# Exploring an antibody interface with a lipoprotein

The target is a lipoprotein, or possibly one domain of it, and the binder is an antibody Fv. The site is a surface of beta strands and adjoining loops, with a mix of exposed backbone, polar side chains and hydrophobic patches.

Target sequence: MRPFLLAALAALALAGCQKSTETAITRTTANGVDTLYSKRTVVDGVARFECMASRSGQCHYLLLDPACRPDAACAKAPIRSFALAVGTTQEFRDLPKGFAQCVSEDRKEQCHRE

Starting antibody: VH: QVQLVQSGAEVKKPGSSVKVSCKASGGTKRYYLDSWVRQAPGQGLEWMGWIYAVFGTTHYAQKFQGRVTITADESTSTAYMELSSLRSEDTAVYYCARLEIGGAYWGQGTLVTVSS VL: DIQMTQSPSSLSASVGDRVTITCRASQGILSTLNWYQQKPGKAPKLLIYDASSLKSGVPSRFSGSGSGTDFTLTISSLQPEDFATYYCQQLFDAPFTFGQGTKVEIK

The two are predicted to dock like this:
């Protein structure tokens, strides 16, 4: 770990409350066309989901407990299951920190393949 | 800003079909849904269906299933709505509307009158 | 289908009044709800998307709130140009149904 990174974090903490921003992009492309394109941003605990493209006309989301991995079976049920039409957004303010997700063109009951 | 311009008013007889066009200009986005919405005289807005033009994917309200066909021609930036087996209750203004992130844009409307 | 019920169906108000219009969904729709303004002979115009996000260029006297099943459009100080019919629309599940409308008339 480099001393400069620790000094930068300490300087930001001393300047007051620090905004946190996380971005996750799910994007698949075939023949030059996006078949799935979704953007999630988390700013100060507010998660915003944008559906920009999906072959079905809707992006389908499963949001998972932080203990779950999207590529494995999990005993815990998804914390959210929802869809967004292309050109729509959805915010959540009550998601646990570190939640996992998968995004798909069609509705799924689970993120992993069986 | 995207602008949607629709075809002109039509007078139709019961049992016939109508096809309304909606031409887009000024838009830069490739991925969008074009919806069709109608409004009978003195009534509210009624959603009919959408098309996701880049794939030709459609969804129709059950009320119109079997009578409505929504298509798009990306080369001319034009969507179409065809309603068949017209009856007097289909007299309405028909709108196209485009849904995009942060926006919803509407055509000027097309009056279709079905005279019995 | 998700039914959207607006209240009231109509109201009379004076310029400067605070106006509140509600929209109730027959099931949870998260915050996937738009508000539109429509004047006679004109197409609807987007005011609010995603329940609470103000469309660019719309006056800040318009605001939206709510999530789940209960939603509110508020006009903080009614202006002469705000006399119109207002519609909510859910975008949670097709068919993307509208409320029946609320007509705001001058008193």
């Amino acid at each position: 770990m480099r001393p400069f990174l620790l000094a930068a974090l300490a300087a930001l903490a001393l300047a007051g409350c620090q905004k946190s921003t996380e971005t996750a992009i799910t994007r698949t492309t075939a023949n030059g066309v996006d078949t799935l394109y979704s953007k999630r941003t988390v700013v100060d605990g507010v998660a915003r989901f944008e559906c920009m493209a999906s072959r079905s006309g809707q992006c389908h989301y499963l949001l998972l407990d932080p203990a779950c991995r999207p590529d494995a079976a999990c005993a815990k049920a998804p914390i959210r299951s929802f869809a967004l039409a292309v050109g729509t957004t959805q915010e959540f303010r009550d998601l646990p920190k570190g939640f996992a997700q998968c995004v798909s063109e069609d509705r799924k009951e689970q993120c992993h393949r069986e | 800003q995207v602008q949607l311009v629709q075809s002109g008013a039509e007078v139709k007889k019961p049992g016939s079909s109508v096809k309304v066009s909606c031409k887009a200009s000024g838009g830069t986005k490739r991925y969008y849904l074009d919806s069709w919405v109608r409004q009978a005289p003195g009534q509210g807005l009624e959603w009919m269906g959408w098309i996701y033009a880049v794939f030709g994917t459609t969804h129709y309200a059950q009320k119109f299933q079997g009578r409505v066909t929504i298509t798009a021609d990306e080369s001319t930036s034009t969507a179409y709505m065809e309603l068949s087996s017209l009856r007097s209750e289909d007299t309405a203004v028909y709108y196209c509307a485009r849904l995009e992130i942060g926006g919803a844009y509407w055509g000027q409307g097309t009056l279709v009158t079905v005279s019995s | 289908d998700i039914q959207m019920t607006q209240s009231p169906s109509s109201l009379s108000a004076s310029v400067g009044d605070r106006v509140t219009i509600t929209c109730r969904a027959s099931q949870g729709i998260l915050s996937t709800l738009n508000w539109y303004q429509q004047k006679p002979g004109k197409a609807p115009k987007l005011l609010i998307y995603d329940a609470s996000s103000l469309k660019s260029g719309v006056p800040s006297r318009f605001s939206g709130s709510g999530s789940g099943t209960d939603f509110t459009l508020t006009i903080s100080s009614l202006q002469p140009e705000d006399f119109a019919t207002y519609y909510c629309q859910q975008l949670f599940d097709a068919p993307f149904t509208f409320g029946q409308g609320t007509k705001v008339e001058i008193k």

All structures and binding effects described here come from computation, and none is a laboratory measurement. Antibody residues carry H: or L: for the heavy or light chain and are numbered sequentially along each chain. Target residues have no prefix. Each mutant is built from and compared with the incumbent, the best design so far.

## 1. Histidine in CDR-H3

Q: H:Glu100 only grazes Gly87. What does H:p.Glu100His do?

A: It is predicted to be beneficial, and this mutant becomes the incumbent. H:His100 also just grazes Gly87. Elsewhere, H:Tyr31 gains contacts with Arg27 and Tyr37 while loosening its hold on Asp34. Removing a negative charge may help, but the local contacts do not explain the gain.

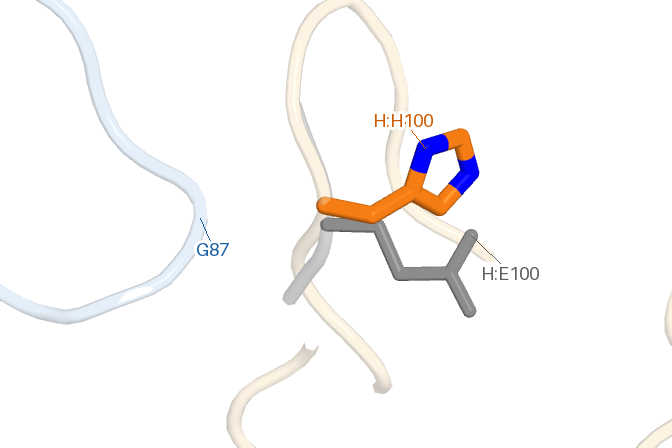
H:p.Glu100His beside Gly87, with the old side chain gray, the new one orange and the target blue. Here and below, any dashes link polar atoms that lie close in one sampled model; some don't hold up in repeat predictions, and the text doesn't count them.

## 2. Methionine, threonine and tyrosine

Q: H:Leu33 rests on Val86, H:His100 brushes Gly87 and L:Thr32 lies against Gln90. How do H:p.Leu33Met, H:p.His100Thr and L:p.Thr32Tyr fare together?

A: They are predicted to be strongly deleterious, so the incumbent stays. No reliable binding arrangement emerges, leaving no contacts to explain why.

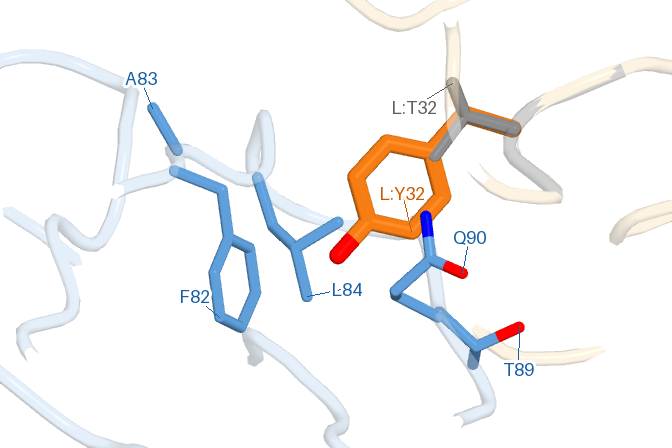
L:p.Thr32Tyr overlaid on the incumbent's pose, near Phe82, Leu84 and Gln90.

## 3. Lysine in CDR-L3

Q: L:Ala94 has no consistent partner on the target. What follows from L:p.Ala94Lys?

A: The modelled interaction gets weaker, and the mutant is dropped. L:Lys94 hydrogen-bonds to Gln58, while H:Tyr31 gives up Arg27 and Tyr37 and settles back against Asp34. The new bond may be too little to offset that rearrangement.

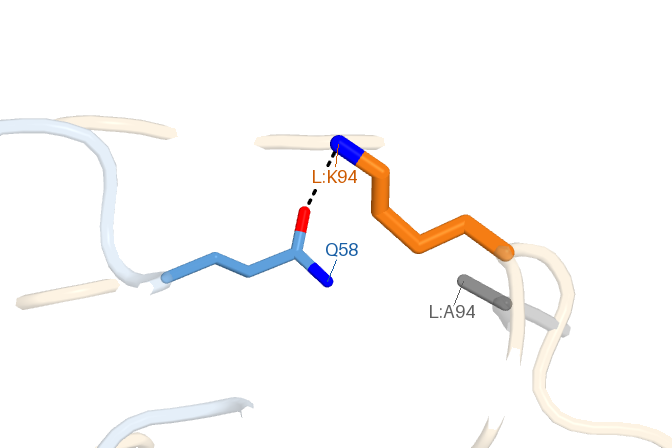
L:p.Ala94Lys with the target's Gln58.

## 4. Phenylalanine, leucine and glycine

Q: H:Tyr31 hydrogen-bonds to Arg27 and Asp34 and lies against Tyr37, Met52 and Ala53. L:Ile29 skims Gln90, and L:Ser53 skims Arg48. What about H:p.Tyr31Phe, L:p.Ile29Leu and L:p.Ser53Gly?

A: The modelled interaction gets much weaker, and the incumbent stands. H:Phe31 keeps only Met52, L:Leu29 still skims Gln90, and L:Gly53 makes no lasting contact. Losing the tyrosine hydroxyl is a plausible cause, though the light-chain replacements may contribute.

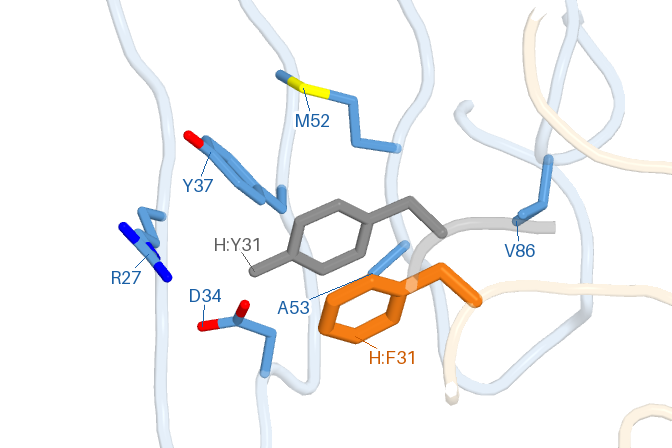
H:p.Tyr31Phe among Arg27, Asp34, Tyr37, Met52 and Ala53.

## 5. Tyrosine, glutamate and leucine

Q: H:Leu33 touches Val86, H:Thr57 touches Ser56 and hydrogen-bonds to the Arg55 backbone, and L:Ser31 bonds to Gln90 and the Glu91 backbone. What happens with H:p.Leu33Tyr, H:p.Thr57Glu and L:p.Ser31Leu?

A: The set is predicted to be strongly deleterious and is discarded. The antibody cannot be placed with confidence. All three side chains grow, so crowding is possible, as is the loss of hydroxyl-mediated bonds.

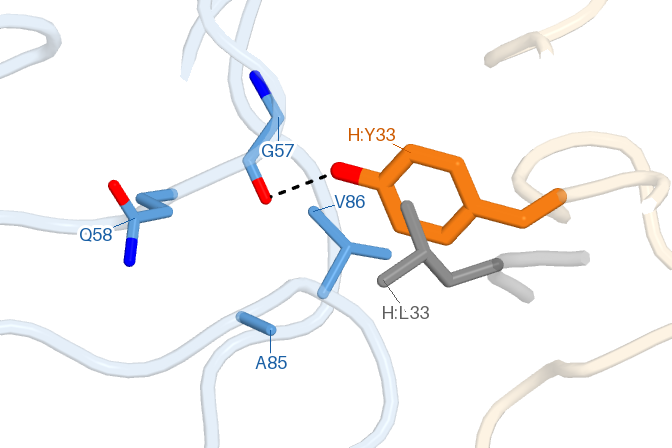
H:p.Leu33Tyr near Gly57, Gln58, Ala85 and Val86.

## 6. Tyrosine, glutamine and lysine

Q: H:Lys29 and L:Ala94 lack stable target contacts, while L:Thr32 leans on Gln90. What is the effect of H:p.Lys29Tyr, L:p.Thr32Gln and L:p.Ala94Lys?

A: The modelled interaction gets stronger, and all three replacements carry forward. H:Tyr29 hydrogen-bonds to the Met52 backbone, L:Gln32 to Gln90 and the Thr89 backbone, and L:Lys94 to Gln58. Glutamine's long reach and its ability to both donate and accept hydrogen bonds may suit this strand. Since the lysine alone is unfavorable, the gain probably depends on one or both companions.

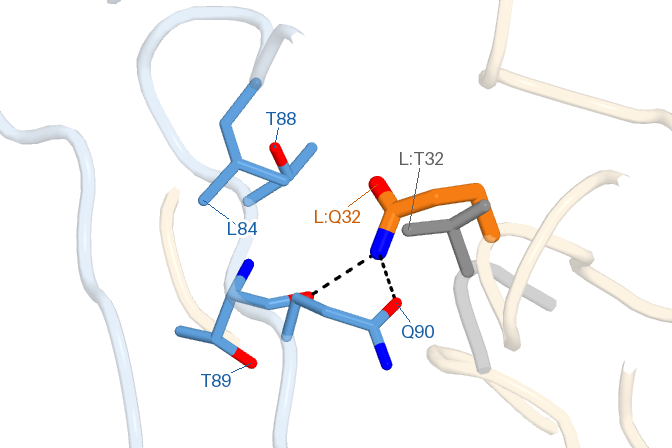
L:p.Thr32Gln beside Leu84, Thr88, Thr89 and Gln90.

## 7. Arginine, threonine and valine

Q: H:Tyr31 contacts Asp34 and Ala53, H:Leu33 covers Ala85 and Val86, and H:Trp50 spans Gly57, Gln58 and Ala85. What comes of H:p.Tyr31Arg, H:p.Leu33Thr and H:p.Trp50Val?

A: A much weaker modelled interaction leaves the incumbent in place. H:Arg31 and H:Val50 find no steady partners, H:Thr33 scarcely reaches Val86, and the antibody shifts, with H:Tyr52 losing Ser54 and Arg55. The broad aromatic and aliphatic surfaces probably help seat the heavy chain.

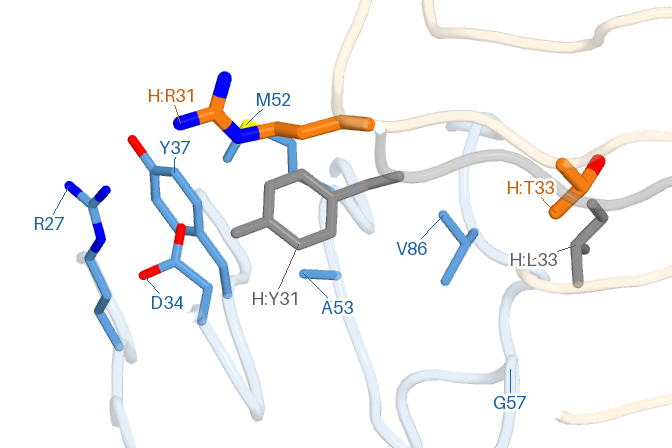
H:p.Tyr31Arg and H:p.Leu33Thr near Asp34, Ala53, Gly57 and Val86.

## 8. Phenylalanine in CDR-L1

Q: L:Ser31 hydrogen-bonds to Gln90 through its own backbone. How does L:p.Ser31Phe fare?

A: It is predicted to be deleterious and is not kept. The backbone bond survives and the ring lies against Gln90, but neighboring L:Gln32 trades its bonds with Thr89 and Gln90 for the Ala83 backbone. The ring's bulk seems to disturb a useful polar network.

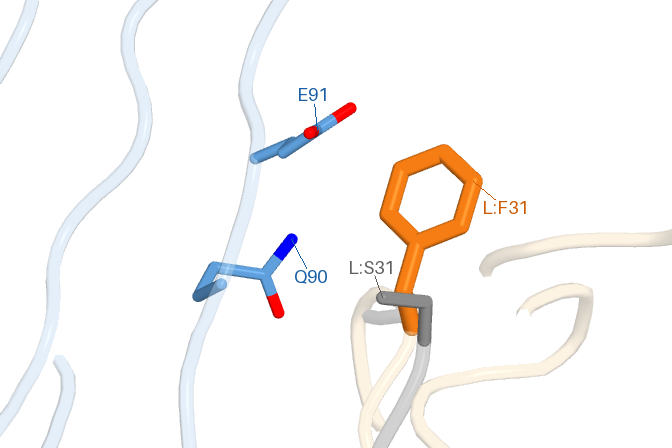
L:p.Ser31Phe next to Gln90 and Glu91.

## 9. Tyrosines and leucine

Q: H:Leu33 sits on Ala85 and Val86, H:Thr57 engages Arg55 and Ser56, and H:Ile101 rests on Gly87. What do H:p.Leu33Tyr, H:p.Thr57Tyr and H:p.Ile101Leu do?

A: The incumbent stays, as they are predicted to be strongly deleterious. The model settles on no trustworthy complex. As in mutant 5, larger residues replace H:Leu33 and H:Thr57, which suggests limited room without identifying a culprit.

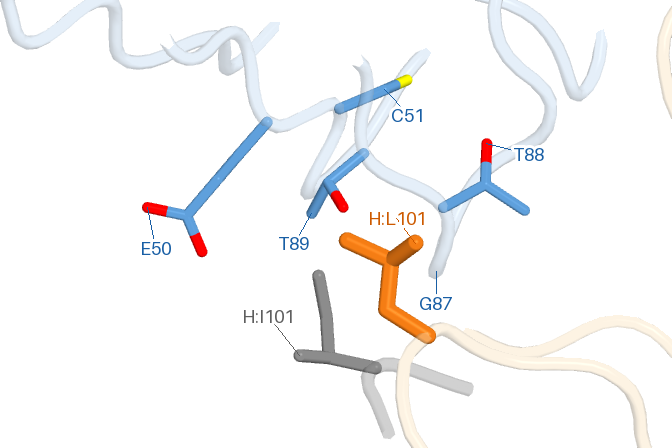
H:p.Ile101Leu overlaid on the incumbent's pose, near Glu50, Gly87 and Thr89.

## 10. Methionine, glutamate and histidine

Q: H:Leu33 meets Ala85 and Val86, and L:Lys94 bonds to Gln58. H:Tyr52 lies across Ser54, Arg55, Gly57 and Val86, hydrogen-bonding to the Ser54 backbone. What about H:p.Leu33Met, H:p.Tyr52Glu and L:p.Lys94His?

A: The modelled interaction gets far weaker, so none is adopted. H:Met33 contacts Gly57 and Val86, H:Glu52 retains only Gly57, and L:His94 hardly reaches Gln58. A charged carboxylate is probably a poor substitute for a ring covering this loop.

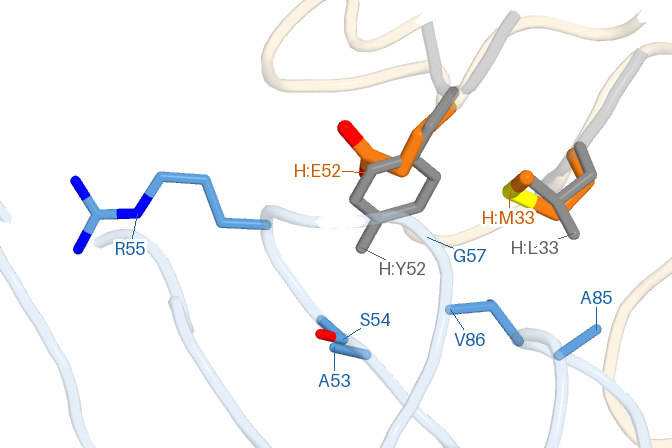
H:p.Tyr52Glu and H:p.Leu33Met with Ser54, Arg55, Gly57, Ala85 and Val86.

## 11. Tyrosine, valine and arginine

Q: H:Phe55 nestles against Val33, Thr35 and Arg55, H:Ile101 against Gly87, and L:Leu30 against Phe82, Gln90 and Phe92. What follows from H:p.Phe55Tyr, H:p.Ile101Val and L:p.Leu30Arg?

A: This mutant is predicted to be strongly deleterious and is set aside. H:Tyr55 loses Thr35, and H:Val101 only brushes Glu50 and Gly87. L:Arg30 keeps leucine's partners and bonds to Gln90, but backbone-mediated bonds from L:Ser31 to Gln90 and L:Gln32 to Thr89 disappear. Placing a charge on the aromatic patch may be part of the cost.

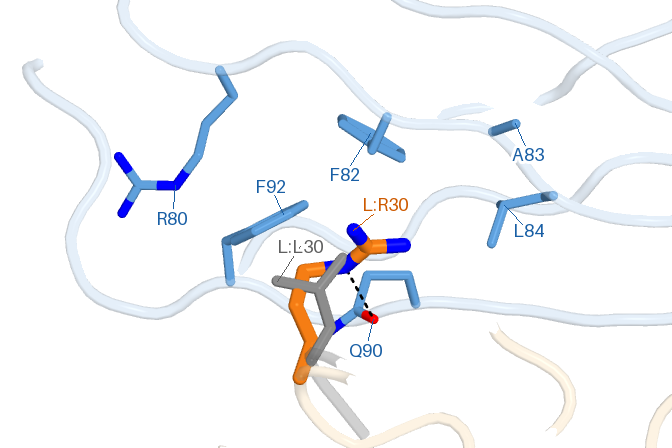
L:p.Leu30Arg among Arg80, Phe82, Gln90 and Phe92.

## 12. Proline, leucine and isoleucine

Q: H:Leu33, H:Phe55 and L:Leu30 occupy the patches around Val86, Val33 and Phe82, respectively. How do H:p.Leu33Pro, H:p.Phe55Leu and L:p.Leu30Ile fare?

A: They are predicted to be strongly deleterious, and the incumbent remains. The binding geometry is too uncertain to read contacts from. Proline could distort the backbone, and the other replacements alter shape even though they stay hydrophobic.

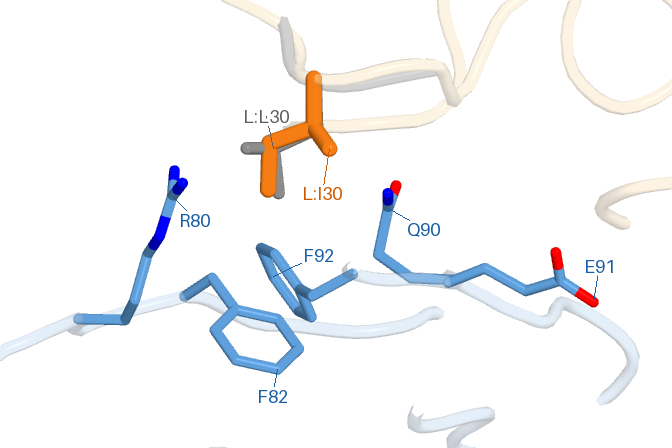
L:p.Leu30Ile overlaid on the incumbent's pose, beside Phe82, Gln90 and Phe92.

## 13. Arginine, asparagine and methionine

Q: H:Ile101 rests on Gly87, H:Gly102 grazes it, and H:Ala104 has no regular target contact. What happens with H:p.Ile101Arg, H:p.Gly102Asn and H:p.Ala104Met?

A: The modelled interaction gets stronger, giving a new incumbent. H:Asn102 forms a backbone-to-backbone hydrogen bond with Gly87 and also bonds to Thr89. H:Arg101 only skims Glu50 and Gly87, and H:Met104 has no steady partner. Asparagine's pairing with the strand is the likeliest explanation, although its effect is not isolated.

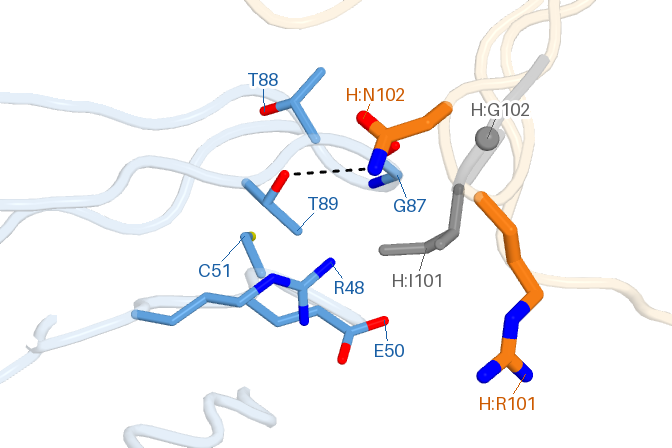
H:p.Ile101Arg and H:p.Gly102Asn near Glu50, Gly87, Thr88 and Thr89.

## 14. Glutamine in CDR-H1

Q: H:Tyr29 now makes only glancing contact with Met52. What does H:p.Tyr29Gln do?

A: It is predicted to be neutral, and the incumbent keeps its tyrosine. H:Gln29 has no persistent contact, while H:Arg30 gains a bond to the Gly32 backbone. The ring appears to contribute little in this setting.

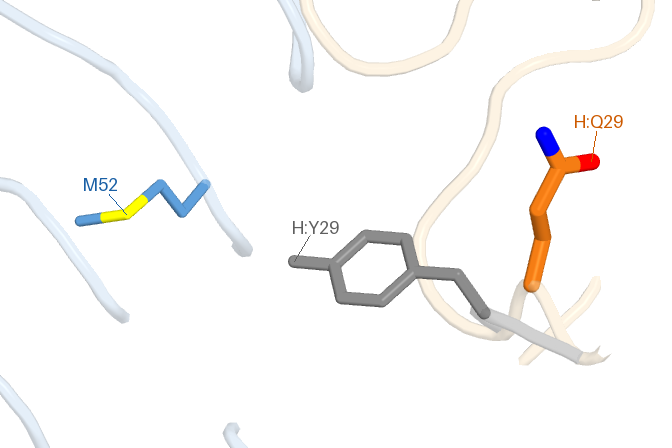
H:p.Tyr29Gln with the target's Met52.

## 15. Phenylalanine, histidine and asparagine

Q: H:Leu33 touches Ala85 and Val86, H:Tyr52 covers Ser54, Arg55, Gly57 and Val86, and L:Asp50 bonds to Thr89. What comes of H:p.Leu33Phe, H:p.Tyr52His and L:p.Asp50Asn?

A: The modelled interaction gets weaker, and the incumbent holds. H:Phe33 contacts Gly57 and Val86, while H:His52 merely brushes Ser54 and Arg55. L:Asn50 keeps the Thr89 bond and also engages that residue's backbone. Reduced packing on the target loop may outweigh the added hydrogen bonding.

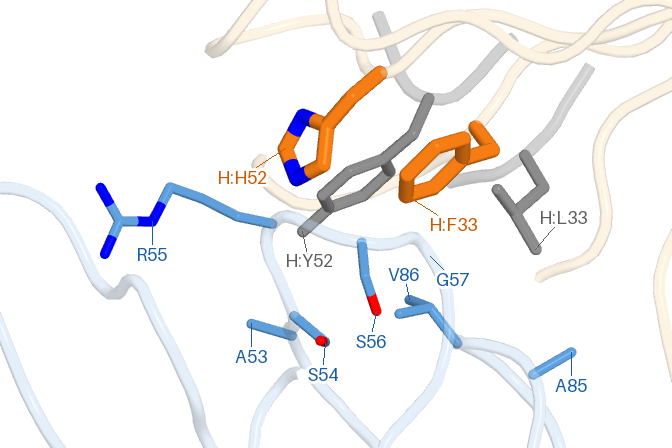
H:p.Leu33Phe and H:p.Tyr52His with Ser54, Arg55, Gly57, Ala85 and Val86.

## The resulting design

Mutant 13 is the overall best, with a much stronger modelled interaction than the start. It carries H:p.Lys29Tyr, H:p.Glu100His, H:p.Ile101Arg, H:p.Gly102Asn, H:p.Ala104Met, L:p.Thr32Gln and L:p.Ala94Lys.

Final antibody: VH: QVQLVQSGAEVKKPGSSVKVSCKASGGTYRYYLDSWVRQAPGQGLEWMGWIYAVFGTTHYAQKFQGRVTITADESTSTAYMELSSLRSEDTAVYYCARLHRNGMYWGQGTLVTVSS VL: DIQMTQSPSSLSASVGDRVTITCRASQGILSQLNWYQQKPGKAPKLLIYDASSLKSGVPSRFSGSGSGTDFTLTISSLQPEDFATYYCQQLFDKPFTFGQGTKVEIK

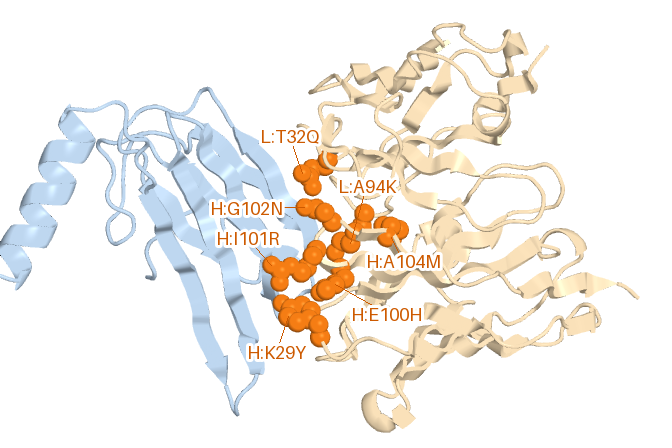
The whole final complex, with the target pale blue, the binder pale orange and side chains that differ from the start as orange spheres.

## What this target wants

The predictions favor keeping aromatic side chains on the heavy chain: H:Tyr31 against Asp34 and Ala53, H:Trp50 and H:Tyr52 on the loop around Gly57, and H:Phe55 against Val33, Thr35 and Arg55. They also favor leucine on the hydrophobic patches, with H:Leu33 on Ala85 and Val86 and L:Leu30 on Phe82 and Phe92. Every mutant replacing H:Leu33 fares worse, though each carries other replacements too.

Along the strand from Gly87 to Gln90, the predictions favor polar partners, namely H:Asn102, L:Ser31, L:Gln32 and L:Asp50. Small, polar H:Thr57 plays a similar role at the Arg55 backbone.

The predictions disfavor a bulky ring in place of L:Ser31. With less certainty, because the evidence comes from combined replacements, they also disfavor stripping the aromatic contacts, enlarging H:Thr57 or putting a charge in place of L:Leu30. New hydrogen bonds appear most useful when the surrounding packing and polar network survive.